# Designing an antibody against Vibrio cholerae MsrB

The target is the MsrB domain of peptide methionine sulfoxide reductase MsrA/MsrB from Vibrio cholerae serotype O1, an enzyme that repairs oxidized methionine.

Target sequence: DEQIRAKLTSLQYKVTQRDGTERPFDNEYWDNKEEGIYVDIVSGEPLFSSTDKYDSKTGWPSFTQPLNSSYIVTKDDNSLFYTRTEVRSRFADSHLGHVFNDGPAPTGLRYCMNSAAMRFIPK

Starting antibody Fv: VH: QVQLVQSGAEVKKPGASVKVSCKAFGYVFWYWGIHWVRQAPGQGLEWVGWIYPFDGETNYAQKFQGRVTMTRDTSISTAYMELSRLRSDDTAVYYCARNPFELIMMDIWGQGTMVTVSS VL: DIQMTQSPSSVSASVGDRVTIACRASESVMDYLNWYQQRPGKAPQLLIYAADALQSGVPSRFSGSGSGTDFTLTINSLQPEDFATYYCQQEKSLPLTFGGGTKLEIK

Predicted structure:
């Protein structure tokens, strides 16, 4: 599996393989308003739909729910001094970002994702 | 314009308490953590603690446990730090600074609040 | 607590010089290392985060490098406005800790 990652940019590798976080307000999709879907940059597995994207004003692309929860895995992340809930892709096992309980109704969830972990496919 | 504006200077006697405010402008207050950092005259920077305004969760440096309380009022986008049982060595400039919840980087700082503790 | 040691404690240099400031952590902080500039009488300002990422609006003459325990801030063409004290800060574990500072004086 690691062999196919030779095509990743250094930022994509750092985010997906080393659990990195890209800069807020300086990433490809934070303000993307086009219709389409977001897929895992490594495997192409579908992660999020534009219909679930919203402007959280945090500077990262944010979603209220995944396109299909079967492609999403969550686990506790204790790498910082407070616990977060990490979001990973199921098949590629890419680090995608974190999910928070401060999102809008009706889900109450904010999936805060790194643009570098995803590729946008326009409708 | 994103900024943090702090309350004015305070002069206190030993044993008293002080409450410093930090009002946020230009961004969504509750999505960003607030740190408190102090600097004694002529000295370096010392982390006091952190609050997450969305739910009020806090973390304090052990040195300040039991003497510091950090709170917030999201309706007016304001964070507070209260330090009790003041001692002369609490004399310092107290700064608030924000971080995005996804990263620990203090990208915007308040102007600082001088707290002087003298008998 | 993770101790952060900066060297030198002060440095005097001329406009146009290249200045290097070192920061050493008592244990690995990976790349969870920030640099701040504090001008006299002012609040600190973020220069570098994640060891080498330049904050928006910071001139490109500033750069950061290192990982683990040894970190460096470099100013490649010193300007008069760079007179300040520089602090490193680790964000790996609580309590968050700062280096003792390096005061940069312009000759």
């Amino acid at each position: 599996d690691e062999q196919i990652r030779a095509k990743l940019t250094s930022l994509q590798y750092k985010v997906t393989q080393r659990d990195g976080t890209e800069r807020p307000f300086d990433n490809e999709y934070w303000d993307n308003k086009e219709e389409g879907i977001y897929v895992d940059i490594v495997s192409g597995e579908p992660l999020f739909s534009s219909t679930d994207k919203y402007d959280s004003k945090t500077g990262w692309p944010s979603f209220t729910q995944p396109l299909n929860s079967s492609y999403i895995v969550t686990k506790d992340d204790n790498s910082l001094f407070y616990t977060r809930t990490e979001v990973r892709s199921r098949f590629a096992d890419s680090h995608l970002g974190h999910v928070f309980n401060d999102g809008p109704a009706p889900t109450g969830l904010r999936y805060c994702m790194n643009s570098a972990a995803m590729r946008f496919i326009p409708k | 314009q994103v900024q943090l504006v702090q309350s004015g200077a305070e002069v206190k006697k030993p044993g008293a308490s002080v409450k410093v405010s930090c009002k946020a402008f230009g961004y969504v207050f509750w999505y960003w953590g607030i740190h408190w950092v102090r600097q004694a005259p002529g000295q370096g920077l010392e982390w006091v603690g952190w609050i997450y305004p969305f739910d009020g969760e806090t973390n304090y440096a052990q040195k300040f446990q039991g003497r510091v309380t950090m709170t917030r009022d999201t309706s007016i986008s304001t964070a507070y730090m209260e330090l009790s049982r003041l001692r002369s060595d609490d004399t310092a400039v107290y700064y608030c600074a924000r971080n995005p919840f996804e990263l620990i980087m203090m990208d915007i700082w308040g102007q600082g609040t001088m707290v002087t503790v003298s008998s | 607590d993770i101790q952060m040691t900066q060297s030198p404690s002060s440095v005097s240099a001329s406009v146009g010089d290249r200045v290097t400031i070192a920061c050493r952590a008592s244990e690995s902080v990976m790349d969870y290392l920030n640099w701040y500039q504090q001008r006299p009488g002012k609040a600190p300002q973020l220069l570098i985060y994640a060891a080498d990422a330049l904050q928006s609006g910071v001139p490109s003459r500033f750069s950061g490098s290192g990982s683990g325990t040894d970190f460096t801030l470099t100013i490649n063409s010193l300007q008069p406005e760079d007179f300040a004290t520089y602090y490193c800060q680790q964000e790996k574990s609580l309590p968050l800790t700062f280096g003792g500072g390096t005061k940069l004086e312009i000759k």

The target site combines loops bearing Thr21, Tyr54 to Trp60, Ser79 to Tyr82 and Asp102 with strand residues including His98, Phe100, Arg110 and Cys112. Numbering is sequential along each chain.

All structures and outcomes here are computed, and none is measured. Each design mutates the baseline, the best sequence so far.

## Design 1

Heavy-chain Val28Asp and Trp50Val accompany light-chain Tyr32Gly. Only Trp50 has substantial contact, with target Phe81 and Tyr82. Is the effect on predicted affinity positive, negative or null?

Result: Strongly negative. No reliable complex emerges, perhaps because two aromatic side chains disappear beside one target loop.

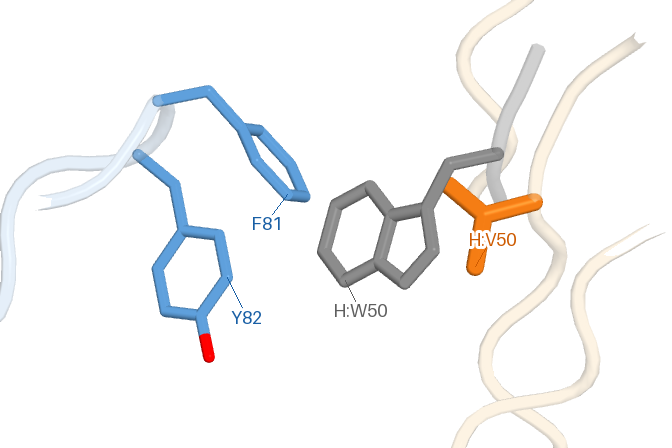
Heavy-chain Trp50Val beside target Phe81 and Tyr82, with the old side chain gray, the new orange and the target blue. Here and below, any dashes link polar atoms that lie close in one sampled model; some don't hold up in repeat predictions, and the text doesn't count them.

## Design 2

Heavy-chain Glu102Pro and Leu103Gly replace neighbors of target Trp60, while light-chain Glu91Leu replaces a residue grazing target Leu80. Is this design predicted to outperform the baseline?

Result: No, it falls far short. Its placement is uncertain; proline and glycine may distort the loop while removing its packing.

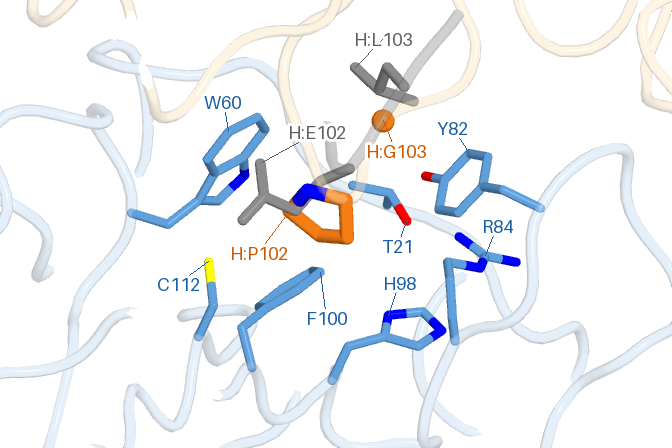
Heavy-chain Glu102Pro and Leu103Gly near target Thr21, Trp60 and Phe100.

## Design 3

The heavy-chain mutations are Tyr31His, Phe54Tyr and Pro100Asp. Tyr31 touches target Ser56, Thr58 and Asp102; Phe54, target Asn101 and Asp102; Pro100, target Trp60. Would dropping this design mean missing a better predicted binder?

Result: Yes, a far better one, which becomes the baseline. His31 hydrogen-bonds to target Asp102 and Arg110, and the new Tyr54 to the target's Asn101 backbone. Asp100 makes little contact. The added bonds may help, but no mutation is tested alone.

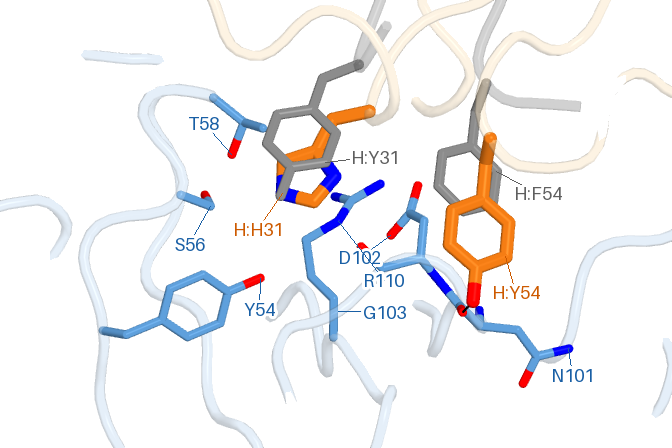
Heavy-chain Tyr31His and Phe54Tyr near target Asn101, Asp102 and Arg110.

## Design 4

Heavy-chain Trp50Phe and Leu103Gly join light-chain Tyr49Asp. Trp50 rests against target Phe81 and Tyr82, Leu103 covers target Thr21, Pro24 and Trp60, and Tyr49 grazes target Arg23. Do these mutations compromise predicted binding?

Result: Yes. Phe50 keeps both partners, but Gly103 and Asp49 have none, and the antibody shifts. Losing the leucine may remove an anchor.

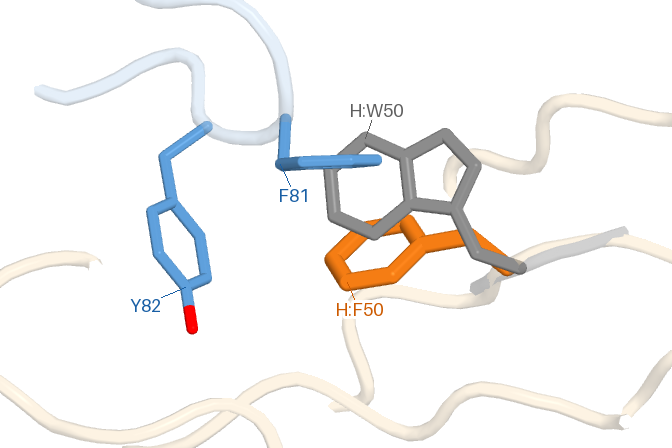
Heavy-chain Trp50Phe beside target Phe81 and Tyr82, with the old binder overlaid on the new pose.

## Design 5

Heavy-chain His31Gly replaces a partner of target Asp102 and Arg110. Light-chain Glu91Leu and Leu94Ile alter residues beside target Phe81. Is the predicted effect enhancing, neutral or detrimental?

Result: Strongly detrimental. Both light-chain positions keep their contacts, while Gly31 scarcely reaches the target. Losing the histidine's ring and hydrogen bonds is the likeliest cause.

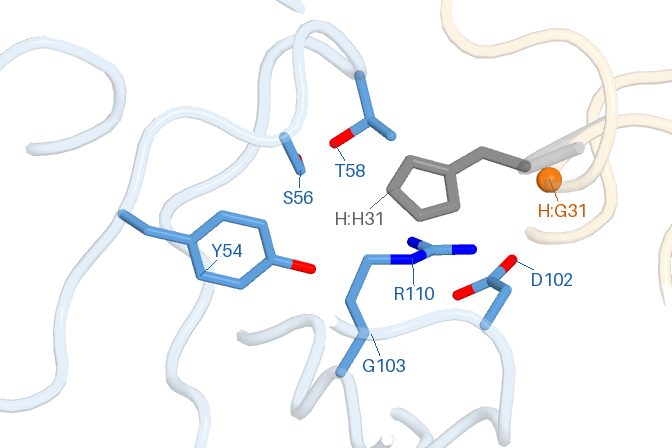
Heavy-chain His31Gly near target Thr58, Asp102 and Arg110.

## Design 6

The heavy-chain mutations are His31Tyr, Asn99Phe and Glu102Met. His31 bonds to target Asp102 and Arg110, Asn99 brushes target Tyr82, and Glu102 lies among target Trp60, His98, Phe100 and Cys112. Is the effect on predicted affinity positive, negative or null?

Result: Strongly positive, and all three carry forward. Tyr31 hydrogen-bonds to target Tyr54, and Phe99 meets target Phe81. Met102 keeps the glutamate's neighbors and adds target Thr21. This largely nonpolar pocket plausibly prefers methionine to a charge, though the gain belongs to the combination.

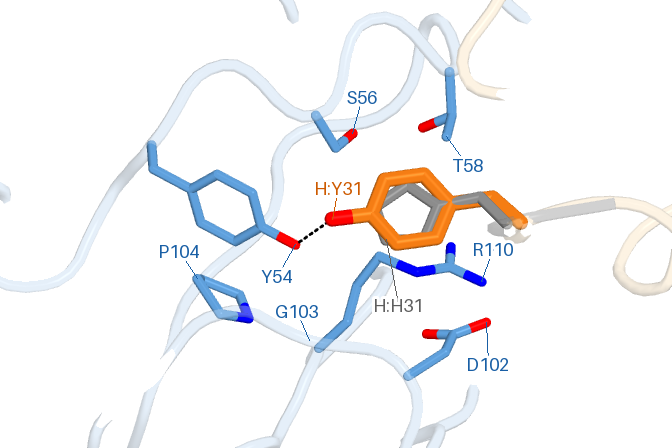
Heavy-chain His31Tyr near target Tyr54, Asp102 and Arg110.

## Design 7

Heavy-chain Tyr31Thr and Ile104Trp accompany light-chain Lys92Tyr. Tyr31 spans target Tyr54, Thr58, Asp102 and Arg110, Ile104 touches target Leu80 and Arg84, and Lys92's backbone bonds to target Phe81. Is this design predicted to outperform the baseline?

Result: No, it underperforms. Trp104 adds target Phe81 and Tyr82, but Thr31 retains only target Asp102 and Tyr92 loses the backbone bond. Those losses may outweigh the added packing.

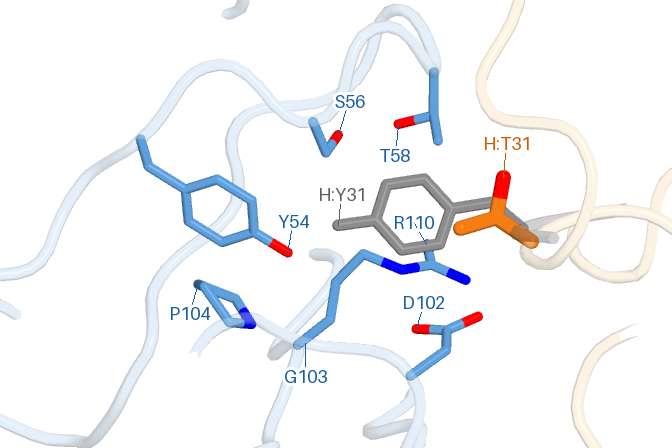
Heavy-chain Tyr31Thr near target Tyr54, Thr58 and Asp102.

## Design 8

Heavy-chain Tyr54Lys, Met102Lys and Ile104Gln replace residues touching target Asn101, Trp60 and Leu80, respectively. Would skipping this design mean missing a better binder?

Result: No, predicted binding declines sharply, with no dependable pose. Burying lysine's charge in the nonpolar pocket is one plausible cost.

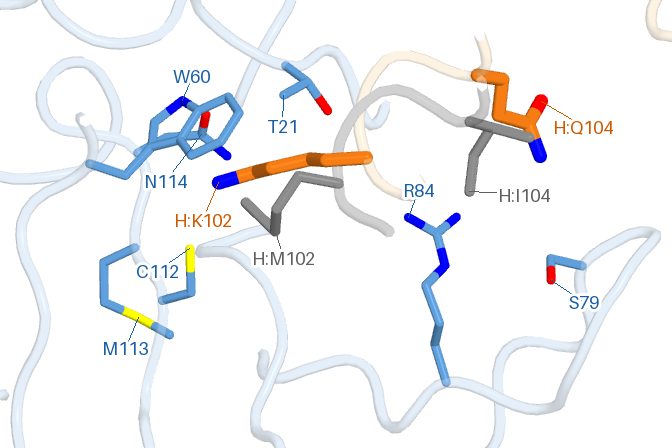
Heavy-chain Met102Lys and Ile104Gln near target Trp60, Arg84 and Cys112.

## Design 9

Heavy-chain Trp32Tyr and Tyr54Phe join light-chain Glu91Leu. Trp32 touches target Thr58, Tyr54 bonds to the target's Asn101 backbone, and Glu91 grazes target Leu80 and Phe81. Do these mutations compromise predicted binding?

Result: No, they improve it slightly and enter the baseline. All three positions keep their neighbors, and heavy-chain His35 now meets target Phe81. Phe54 loses the hydrogen bond, suggesting it is dispensable. The contacts do not clearly explain the gain.

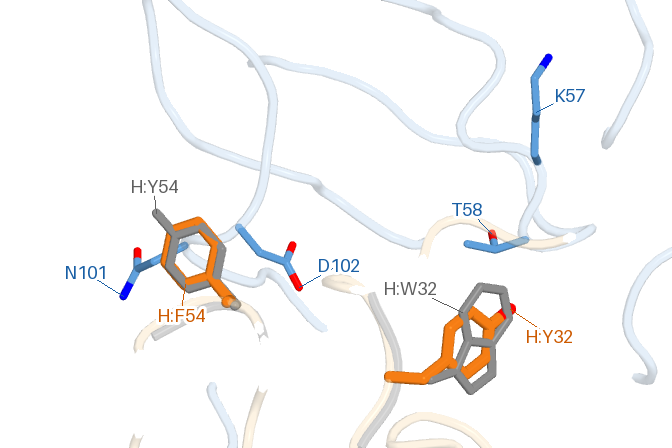
Heavy-chain Tyr54Phe and Trp32Tyr near target Thr58, Asn101 and Asp102.

## Design 10

The heavy-chain mutations are Val28Gln, His35Tyr and Trp50Tyr. Val28 touches target Lys57; His35, target Phe81; Trp50, target Phe81 and Tyr82. Is the predicted effect enhancing, neutral or detrimental?

Result: Detrimental. Tyr35 keeps its partner, but Gln28 and Tyr50 only skim the target. Tyrosine may cover this aromatic pair less well than tryptophan does.

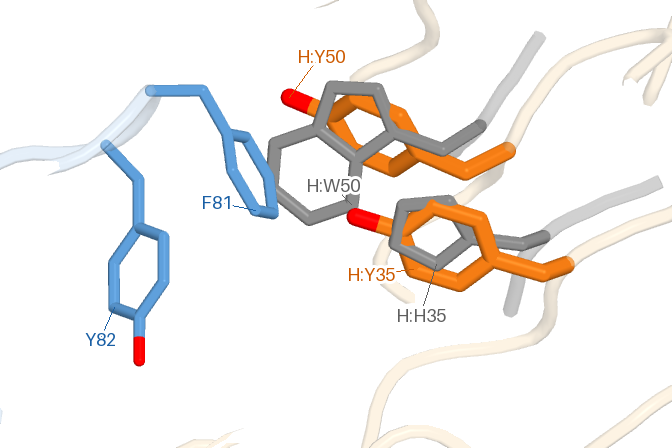
Heavy-chain Trp50Tyr and His35Tyr beside target Phe81 and Tyr82.

## Design 11

Heavy-chain Tyr31Leu, Trp50Met and Met102Phe replace partners of target Tyr54, Tyr82 and Trp60, respectively. Is the effect on predicted affinity positive, negative or null?

Result: Strongly negative. Leu31 retains only target Asp102, and Met50 only target Phe81. Phe102 still occupies the pocket, so the two lost rings offer the clearer explanation.

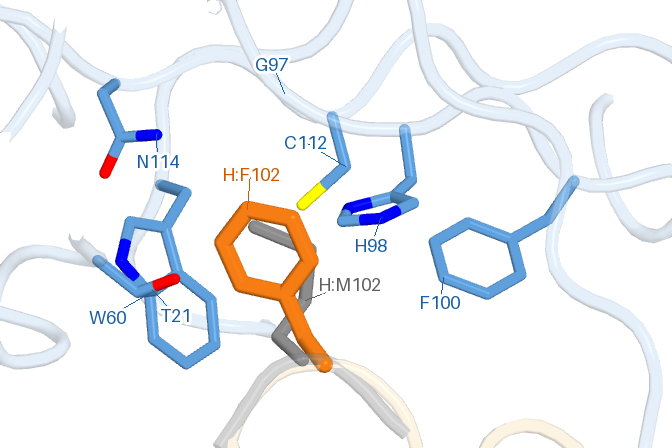
Heavy-chain Met102Phe among target Trp60, His98, Phe100 and Cys112.

## Design 12

Heavy-chain Tyr31His and Met102Gly accompany light-chain Lys92Arg. Tyr31 bonds to target Tyr54, Met102 fills the target's Trp60 pocket, and Lys92's backbone bonds to target Phe81. Is this design predicted to outperform the baseline?

Result: No, it does far worse. His31 and Arg92 add hydrogen bonds, but Gly102 offers just a backbone bond to target Thr21. The emptied pocket probably dominates.

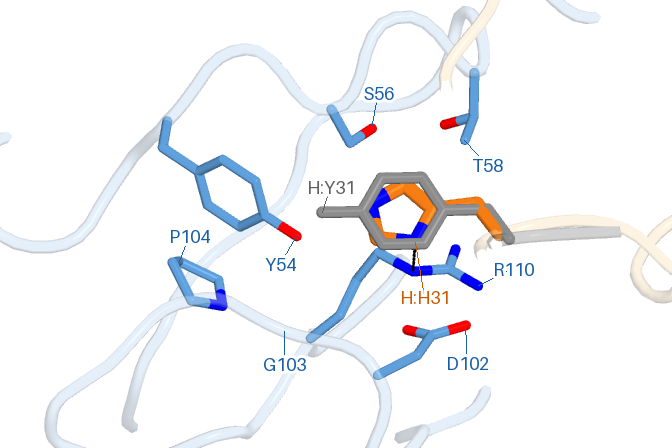
Heavy-chain Tyr31His near target Tyr54, Asp102 and Arg110.

## Design 13

Heavy-chain Leu103His replaces a residue covering target Thr21, Pro24 and Trp60. Light-chain Met30Tyr and Leu94Tyr replace partners of target Ser79 and Phe81, respectively. Would discarding this design mean missing a better binder?

Result: No, predicted binding declines. Both tyrosines keep those partners, but His103 loses target Pro24, and heavy-chain Trp50 and Tyr52 lose target Tyr82. Reduced nonpolar packing may be responsible.

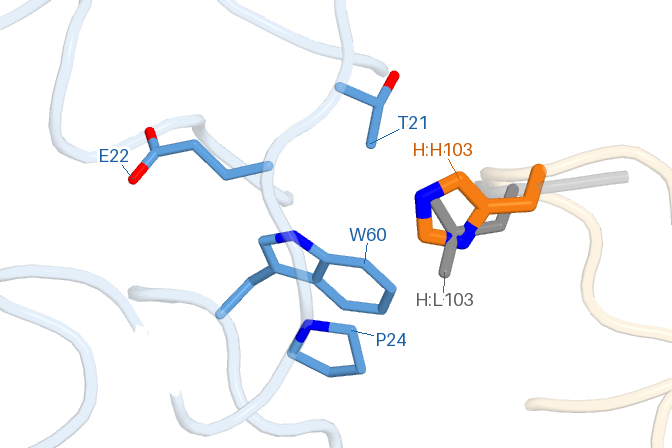
Heavy-chain Leu103His near target Thr21, Pro24 and Trp60.

## Design 14

Heavy-chain Tyr31Met joins light-chain Met30Arg and Leu96Phe, replacing partners of target Tyr54, Ser79 and Phe81, respectively. Do these mutations compromise predicted binding?

Result: Yes. Arg30 hydrogen-bonds to target Ser79 and Phe96 keeps its partner, but Met31 loses target Tyr54 and Ser56. This again suggests that the position favors a polar ring.

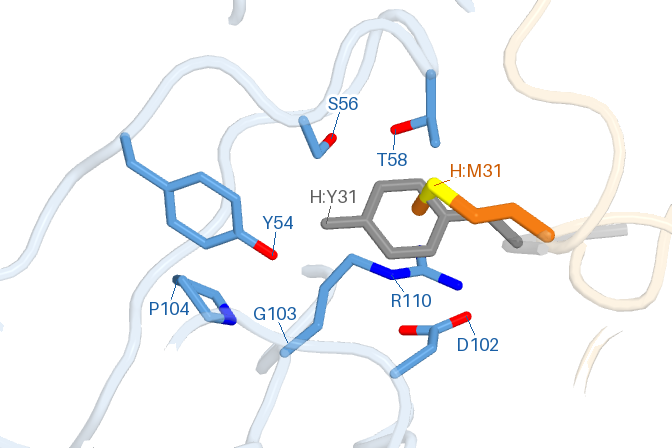
Heavy-chain Tyr31Met near target Tyr54, Ser56 and Asp102.

## Design 15

Heavy-chain Glu57Val replaces a residue grazing target Tyr82. Light-chain Tyr32Gln and Lys92Thr replace hydrogen-bond partners of target Ser79 and Phe81, respectively. Is the predicted effect enhancing, neutral or detrimental?

Result: Roughly neutral, so the baseline stays. Val57 makes no lasting contact, while Gln32 and Thr92 still bond to the same partners, which may explain the tolerance.

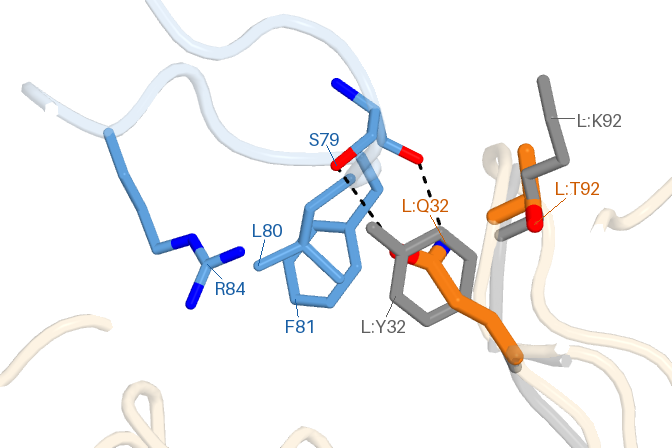
Light-chain Tyr32Gln and Lys92Thr beside target Ser79, Leu80 and Phe81.

## The final design

Design 9 ranks highest, with predicted binding far better than the start. Its net mutations are heavy-chain Trp32Tyr, Asn99Phe, Pro100Asp and Glu102Met, plus light-chain Glu91Leu.

Final sequence: VH: QVQLVQSGAEVKKPGASVKVSCKAFGYVFWYYGIHWVRQAPGQGLEWVGWIYPFDGETNYAQKFQGRVTMTRDTSISTAYMELSRLRSDDTAVYYCARFDFMLIMMDIWGQGTMVTVSS VL: DIQMTQSPSSVSASVGDRVTIACRASESVMDYLNWYQQRPGKAPQLLIYAADALQSGVPSRFSGSGSGTDFTLTINSLQPEDFATYYCQQLKSLPLTFGGGTKLEIK

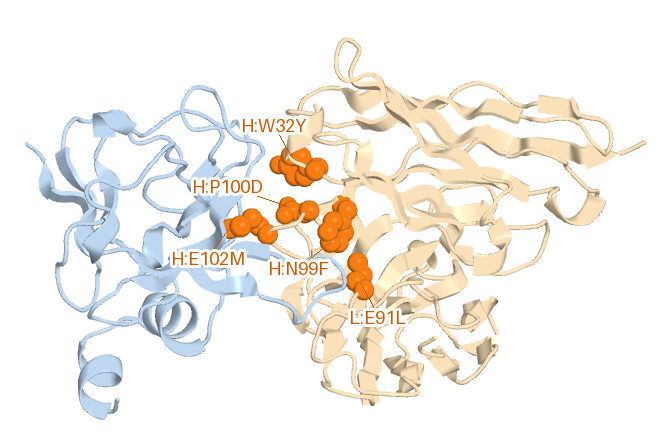
The final complex, with the target pale blue, the binder pale orange and side chains differing from the start as orange spheres.

## What this target wants

Because mutations come in groups, each preference is an inference. The predictions favor an uncharged, flexible methionine at heavy-chain 102, among target Trp60, His98, Phe100 and Cys112, with nonpolar Leu103 beside it. At heavy-chain 31 they favor a hydrogen-bonding ring, tyrosine or histidine, spanning target Ser56, Thr58, Asp102 and Arg110. Nearby, heavy-chain 54 accepts phenylalanine or tyrosine.

Around target Leu80, Phe81 and Tyr82, they favor broad nonpolar cover from heavy-chain Trp50, Phe99, Phe101 and Ile104 and light-chain Leu94 and Leu96. Light-chain 32 and 92 appear more tolerant when their hydrogen bonds survive.

In the heavy chain, the predictions disfavor glycine at 102 or 103, lysine or proline at 102, losing the ring at 31 and shrinking Trp50. Extra hydrogen bonds elsewhere do not appear to compensate for an empty pocket.